# Charge and aromatic packing in a minibinder for a sulfotransferase

The site studied here, on a sulfotransferase family protein from Gammaproteobacteria, poses a mixed chemical problem. Flexible, positively charged lysines and arginines lie beside a patch of aromatic and aliphatic side chains, and a binder has to accommodate both. All structures and effects on binding described here came from computation, and none has been tested by experiment.

Target sequence: MIALIHIKKTAGKTLKHIMRCAYGAAHCDVKRWADDADVFSAADLKRLKRINPWLASIAGHSVRSTSDIDQGVADLRFYTFLRDPIKRAVSQYQYSVAQSRCREGAFDQWIARDSYRNVQTTTIAGVADAHAAIAEIESRIAFVGLMERFDESLALMQDALELPLFTPLTRRVNAAGDQRIRDALLADDAAMQAVHDANLEDQKVFDYVLREVYPRQQKAATRVSVGANGTASAGRATRQYNRRFFTNGLYRYAVYKPAVALWRGIG

Starting 77-residue minibinder: STLKDRILLAILNFLERQLAITKALIKNDKAASEDEVEDREDYIEFNLNSADVFPDIMGDPAPSLLDYVEELKAKYG

Predicted starting complex, target first:
């Protein structure tokens, strides 16, 4: 079974769509079942496996290699995707403003909050310490992808984790992007310095992965693979992926979400 | 075939309900937690993408999920 440690603003929507298409109902985007819990636990995984005995893939923001989740599964492999720390933080600010979680012009208050600082490091290690995050990557994370090298990362991941063959499908995103907020931040040198200073540990982790981990994964690849375009039958592959996406969604909204809601209601 | 038709109609009624809920969520723009916002976005994206790709899944030239639901309701009531 594989488990995505889903870092916010690291190609999460695209990667979720790919995994839903690749695994169908055997993929679950998870949250902790108890609202007051910090992470998705081994107990939560046991509950999920009762309603999904074919479970092969999970993903979520509360999935952690630092948790007890591997106590319930003999062959659990973690993976994650990183992004350039500055680009990731800027994207998160724009999203916060667009969702009315931060008023326009409140950037200084936003970047001062710990939850928006060194997000990749704290997601990996549970603390804002790059050495702890690097140690976690080397000991417990089977694959680290890069958003900036997404197509290559998918090919390397498919080989490293022995995943089903998949072709990325571009989905229509119905939200029109307003770039005004991002462009205003990028033009503000003081704000960009504050973003840099808020992400020093993430920068150390990202640089380490670029220098040590990602090249090692490229060298370990058992096949030559650049881009996910090895298959010629796009129309048939597209229909199979759409069926799996649809089956994933039917299961999610008819079974998974009602089961979690029922379990929470009975305590 | 009666069982097959009943199962198909149950699935299509479920999907019609999901699209109606999706339309209501798009109209309601209240601030919420990041997790609630992401869940709403995932739900909206699932139902909109399912409506767009449903004819391809079935291999049917039907133009949309909603049109196909109405067609089957007229046929099987």
């Amino acid at each position: 079974m594989i488990a995505l440690i889903h870092i916010k603003k690291t190609a999460g929507k695209t990667l979720k769509h790919i995994m839903r298409c690749a695994y169908g109902a055997a993929h679950c985007d998870v949250k902790r079942w108890a609202d007051d819990a910090d992470v998705f636990s081994a107990a939560d995984l046991k509950r999920l496996k009762r309603i999904n005995p074919w479970l092969a893939s999970i993903a979520g923001h509360s999935v952690r290699s630092t948790s007890d989740i591997d106590q319930g599964v003999a062959d659990l492999r973690f993976y994650t995707f990183l992004r350039d720390p500055i680009k990731r933080a800027v994207s998160q600010y724009q999203y916060s403003v667009a969702q009315s979680r931060c008023r326009e012009g409140a950037f200084d208050q936003w970047i001062a909050r710990d939850s928006y600082r060194n997000v990749q490091t704290t997601t990996i290690a549970g603390v804002a310490d790059a050495h702890a995050a690097i140690a976690e990557i080397e000991s417990r994370i089977a694959f680290v992808g890069l958003m900036e090298r997404f197509d290559e990362s998918l090919a390397l991941m498919q080989d490293a984790l022995e995943l089903p063959l998949f072709t990325p499908l571009t989905r229509r995103v119905n939200a029109a992007g307003d770039q005004r907020i991002r462009d205003a931040l990028l033009a503000d040198d003081a704000a960009m310095q504050a973003v840099h200073d808020a992400n020093l540990e993430d920068q150390k982790v990202f640089d380490y992965v670029l220098r040590e981990v990602y090249p090692r994964q490229q060298k370990a690849a058992t096949r030559v693979s650049v881009g996910a375009n090895g298959t010629a039958s796009a129309g048939r592959a597209t229909r199979q992926y759409n069926r799996r996406f649809f089956t994933n969604g039917l299961y999610r909204y008819a079974v998974y979400k009602p089961a979690v809601a029922l379990w929470r209601g009975i305590g | 075939s009666t069982l097959k038709d009943r199962i198909l109609l149950a699935i299509l009624n479920f999907l019609e309900r999901q699209l109606a809920i999706t339309k209501a969520l798009i109209k309601n723009d209240k601030a919420a937690s990041e997790d609630e916002v992401e869940d709403r976005e995932d739900y909206i994206e699932f139902n909109l993408n399912s409506a767009d790709v449903f004819p391809d899944i079935m291999g049917d030239p039907a133009p949309s999920l909603l049109d196909y639901v109405e067609e089957l309701k007229a046929k099987y009531g």

In the starting model, the binder's helix 2 made most of the contacts. Its acidic first half faced target residues including K8, K13, K16, K31 and K257, while binder F46, F54 and I57, helped by helix 1, lay against the target patch of F245, F246, L250 and Y253. Every swap below was made in the binder, and each variant was built from the running best and compared with it.

## The loop and the acidic stretch of helix 2

A31E, in the loop before helix 2, was predicted to bind more tightly and became the running best. Neither alanine nor glutamate held a steady target contact. Elsewhere, binder D39 gained a salt bridge to target R252 and helix 1 rearranged its packing. Extra negative charge may suit this basic surface, but no direct contact explained the gain.

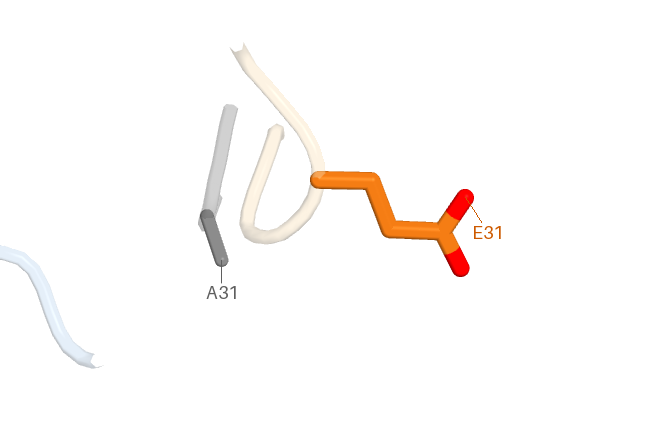
A31E, with no target residue near enough to draw; close-ups show the old side chain in gray, the new in orange and target residues in blue. These views use one predicted model apiece and draw its polar contacts as dashes; the text goes by what most predictions agree on, which may be fewer bonds.

With E45D, midway along helix 2, computed binding went down sharply. The glutamate had only grazed target K13 and N174, yet shortening it by one methylene left the binder without a reliable placement. Such slight contacts did not account for the loss.

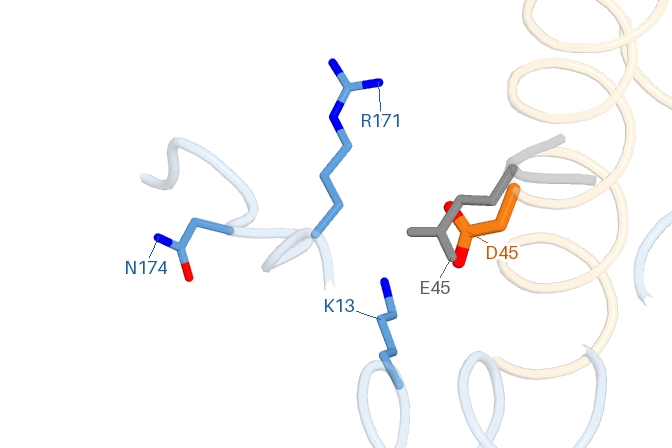
E45D with target K13, R171 and N174.

Pairing D39E with S50A, both in helix 2, left expected affinity about unchanged, and neither was kept. The longer E39 retained salt bridges to target R252 and K257 and packed against the latter, but lost target K31. Alanine at 50 rested on target F246 as serine had.

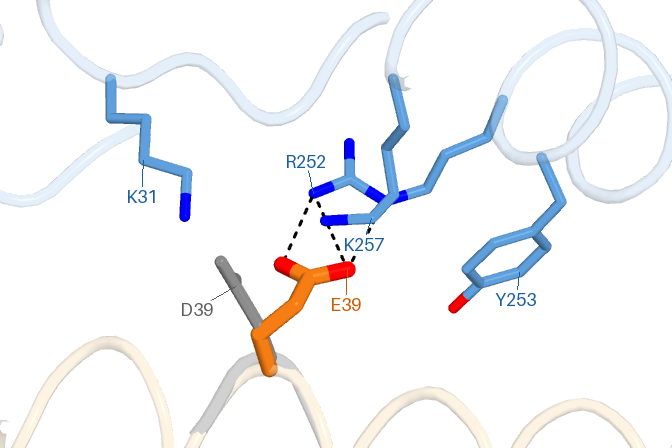
D39E with target K31, R252, Y253 and K257.

A variant carrying E34D and D39E was predicted to bind far more weakly. E34, at the start of helix 2, had paired with target K8 and lain against R101, while D39 had bridged to target K31, R252 and K257. Both charges were conserved, but no dependable pose emerged to show which change mattered.

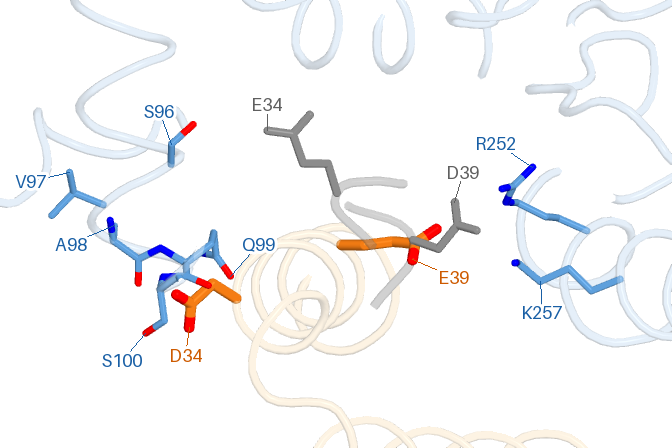
D39E and E34D, laid onto the earlier design's pose, with target residues including Q99, R252 and K257.

E34D alone was expected to reduce affinity. The binder's position was again uncertain, so the fate of the contacts with target K8 and R101 could not be read. A shorter reach may have been a handicap in this background.

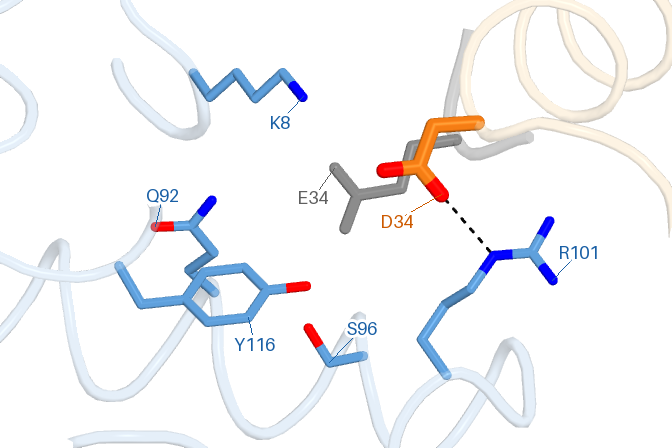
E34D with target residues including K8, S96 and R101.

When E45D and S50A were combined, computed binding went up, and both entered the running best. D45 formed a salt bridge to target K13, which binder E41 relinquished, and binder D42 gained a salt bridge to target R252 and a hydrogen bond to Y253. A50 stayed on target F246. Alanine favors helices and suits a nonpolar neighbor, so it may have steadied an arrangement that E45D alone could not reach, although S50A was never tested by itself.

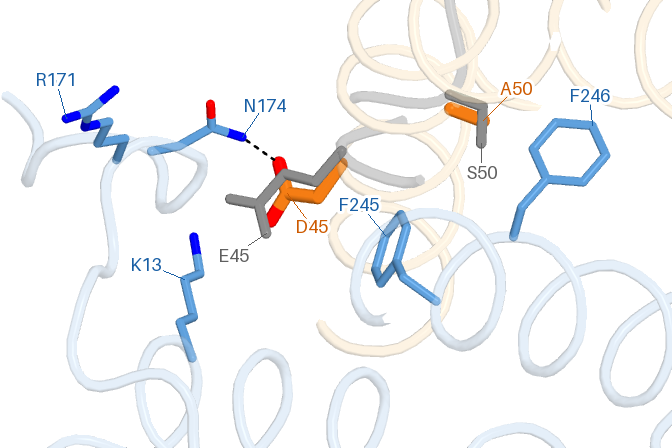
E45D and S50A with target residues including K13, F245 and F246.

## The two ends of helix 2 and the basic cluster

The reversion E31A, together with E34D, was expected to reduce affinity greatly. A31 merely brushed target R101, and D34 formed salt bridges with both K8 and R101, while binder D45 lost target K13. The new ion pair at 34 thus did not guarantee a better predicted interface, and the loss could not be assigned to either swap.

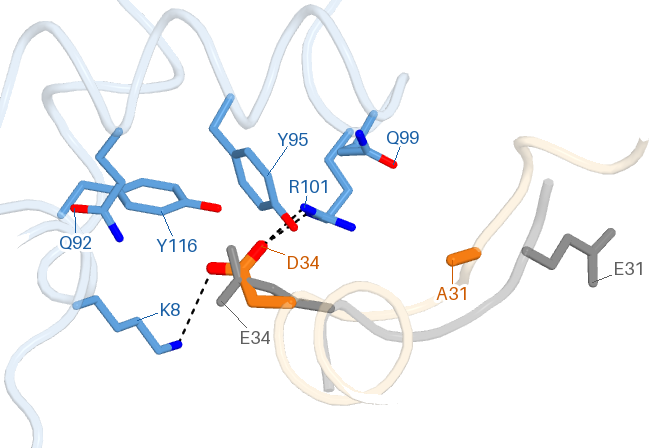
E34D and E31A with target residues including K8, Y95 and R101.

Computed binding fell steeply with E41D and I57E, both in helix 2. E41 had hydrogen-bonded to and packed against target Y95, and I57 had covered target N242, R243 and F246. Lost reach at 41 or a charge beside the phenyl ring could each have been costly, but the variant gave no trustworthy pose.

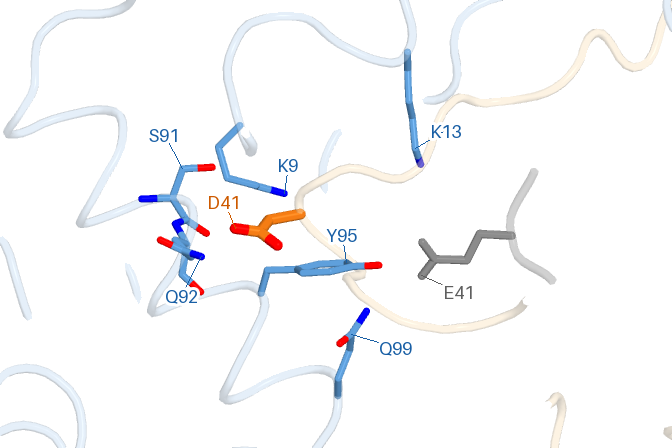
E41D, laid onto the earlier design's pose, with target residues including K13, Y95 and Q99.

D39E by itself was predicted to bind much more weakly. The glutamate kept the salt bridges to target K31 and K257 and added R252, but binder D42 lost its links to R252 and Y253, and binder L15 left Y253. In this background, the longer acid may have won the arginine at its neighbor's expense.

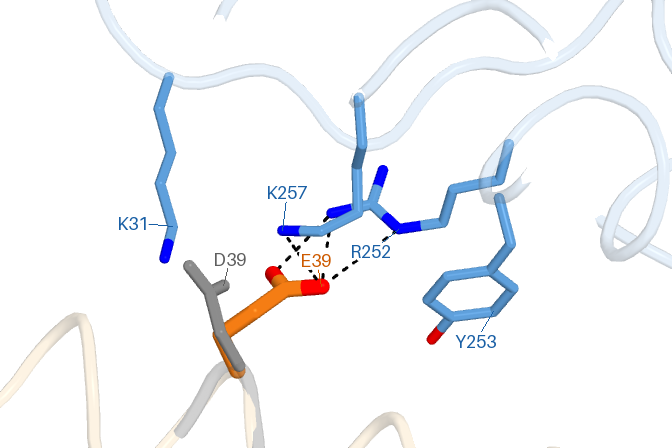
D39E with target K31, R252, Y253 and K257.

Joining D39E to P55A, late in helix 2, and A62D, in the following loop, was expected to enhance affinity, and all three were carried forward. E39 paired with target R252 and K257, giving up K31; positions 55 and 62 had no steady target contact before or after. The pose shifted: binder F46 gained packing on target F246 and L250, binder N49 hydrogen-bonded to the backbone of target N242, and binder E41 left target Y95. Removing proline may have relaxed the helix, but the contributions were not separated.

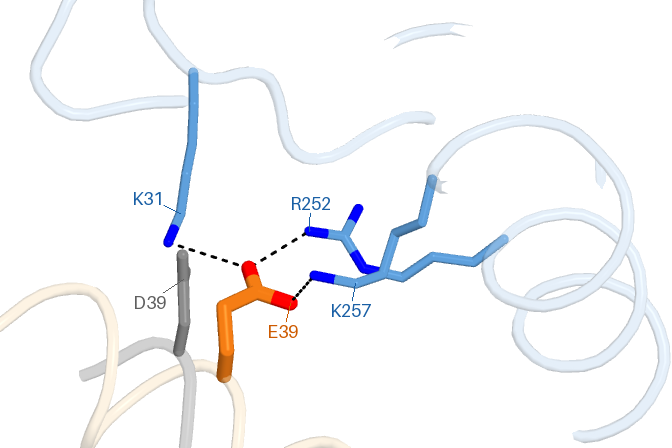
D39E with target K31, R252 and K257.

## The start of helix 2

On the new running best, E34D left computed binding essentially level and was not retained. Aspartate exchanged the salt bridge to target K8 and packing on Y95 and R101 for a salt bridge to R101. The cost of shortening this side chain apparently depended on the background.

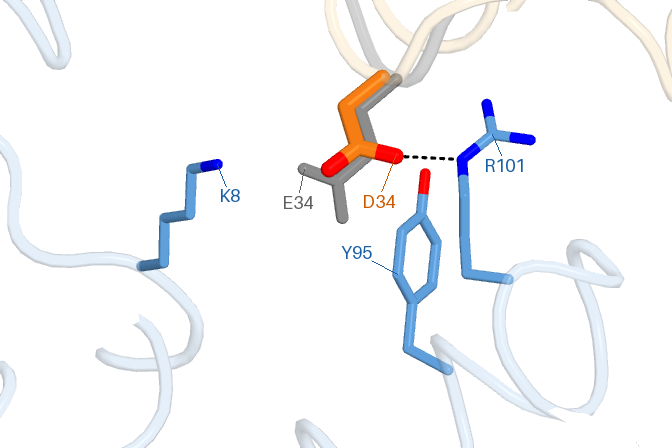
E34D with target K8, Y95 and R101.

The combination of E34D and A50F was predicted to bind far more weakly. D34 bridged to target K8 and R101, while F50 took alanine's place on target F246 and binder F54 lost its contact with that ring. Since E34D alone had been tolerated here, the bulky phenylalanine was the likelier cause, perhaps by crowding out F54.

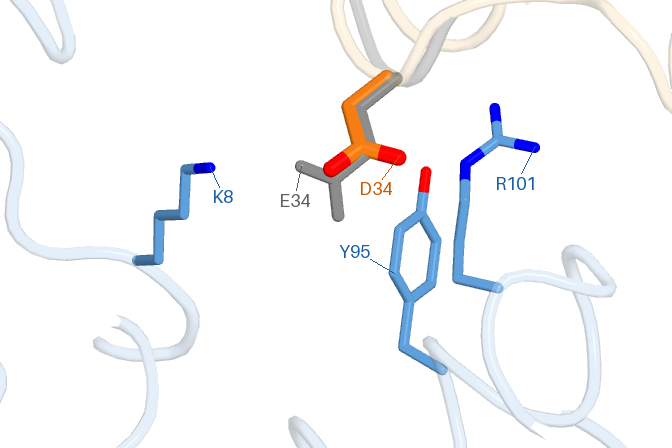
E34D with target K8, Y95 and R101.

With E36P, early in helix 2, computed binding went down. Neither residue engaged the target steadily, but target R252 passed from binder E39 to D42. Proline removes a charge and a backbone hydrogen-bond donor, and may have disturbed the helix.

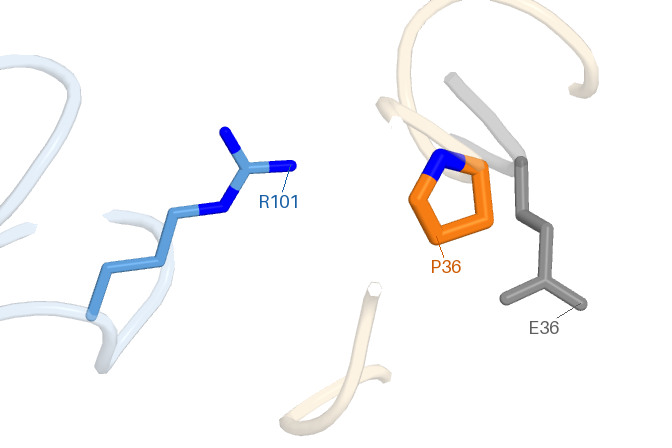
E36P with target R101.

E34W made little difference to expected affinity, and the running best stood. Tryptophan gave up the salt bridge to target K8 but spread across Y95, S96, Q99 and R101. Broader packing plausibly compensated for the lost charge.

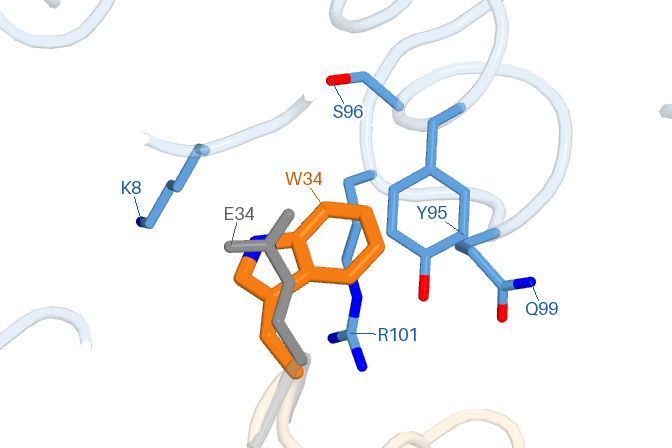
E34W with target K8, Y95, S96, Q99 and R101.

## The aromatic face and its polar margins

S33T in the loop, with D56N late in helix 2, was expected to reduce affinity substantially. T33 made a backbone hydrogen bond to target R101, which serine had scarcely reached. D56 had packed on target R239 and paired with R243, whereas neutral N56 only skimmed N242, and the pose moved. Losing that ion pair was a plausible cause, though the swaps were not tested apart.

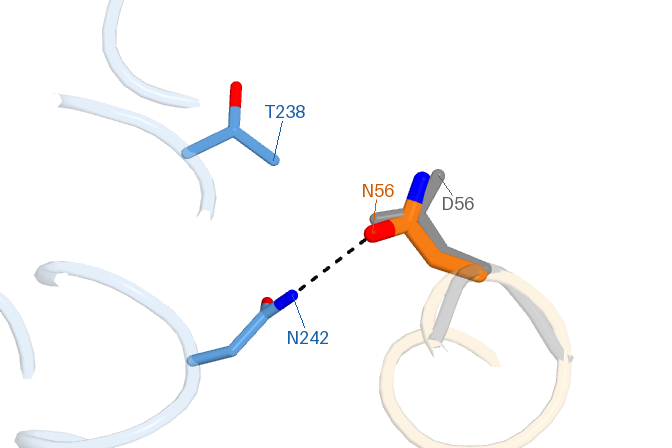
D56N, with the old binder laid onto the new pose, near target T238 and N242.

For E34A with F46M, computed binding dropped markedly. A34 kept only the packing on target Y95, losing K8 and R101. M46, midway along helix 2, still met target G249 and Y253 but no longer F246 or L250, suggesting that a flexible chain covered the patch less well than a ring. Either loss could have contributed.

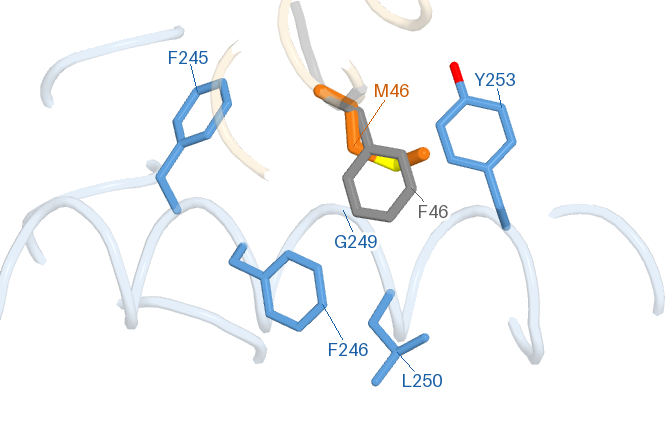
F46M with target F245, F246, G249, L250 and Y253.

E38Y with F54W, both in helix 2, was predicted to bind more weakly. Y38 traded a salt bridge to target K16 for packing on K31 and H61. W54 remained on target F246, but the pose shifted and binder F46 lost that ring. The missing charge, the larger indole or both may have been responsible.

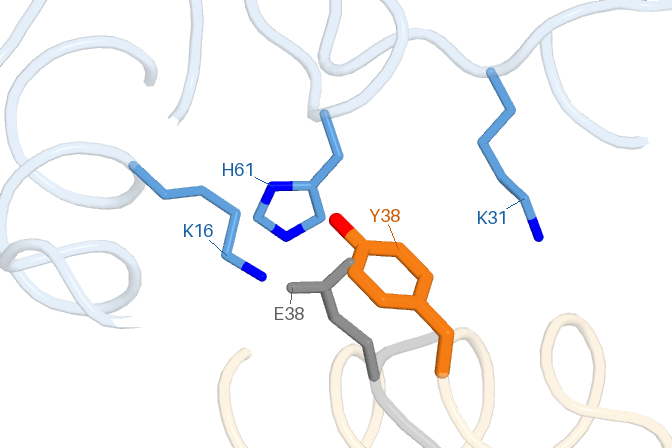
E38Y with target K16, K31 and H61.

## What the site asks of a binder

The best design overall carried A31E, D39E, E45D, S50A, P55A and A62D. It was predicted to bind far more tightly than the starting design, with a confidently modeled interface.

Final sequence: STLKDRILLAILNFLERQLAITKALIKNDKEASEDEVEEREDYIDFNLNAADVFADIMGDPDPSLLDYVEELKAKYG

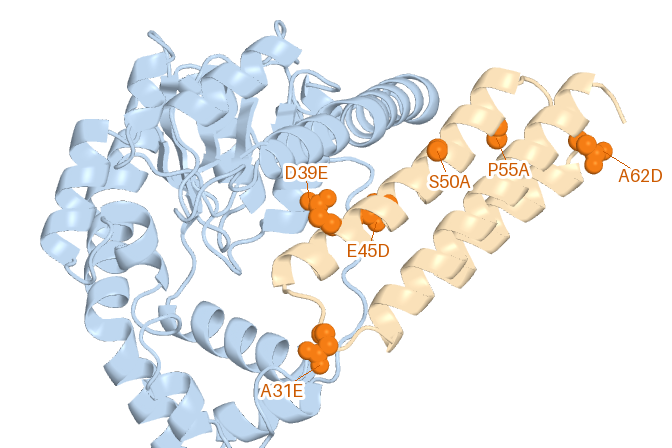
The final complex, with the target in pale blue, the binder in pale orange and side chains that differ from the start as orange spheres.

The predictions favored a helix with an acidic stretch followed by a nonpolar face. In the final model, binder E38 and D42 paired with target K16, D42 also with R20, E39 with R252 and K257, D45 with R172, and D56 with R243. Binder E34 paired with target K8, although aspartate or tryptophan served about as well there in this background. On the nonpolar face, binder Y43 and F46 presented rings to target Y253, while F46, a small A50, V53 and F54 gathered around target F246.

The models argued against bulk at 50 and proline at 36. Less certainly, because these swaps came in pairs, they disfavored removing the acids at 38 and 56, replacing the phenylalanines at 46 and 54, or putting a charge at 57. They favored treating acid length at 39 and 45 as part of the whole design, since both changes were predicted to weaken binding alone and to strengthen it only in combination with other swaps.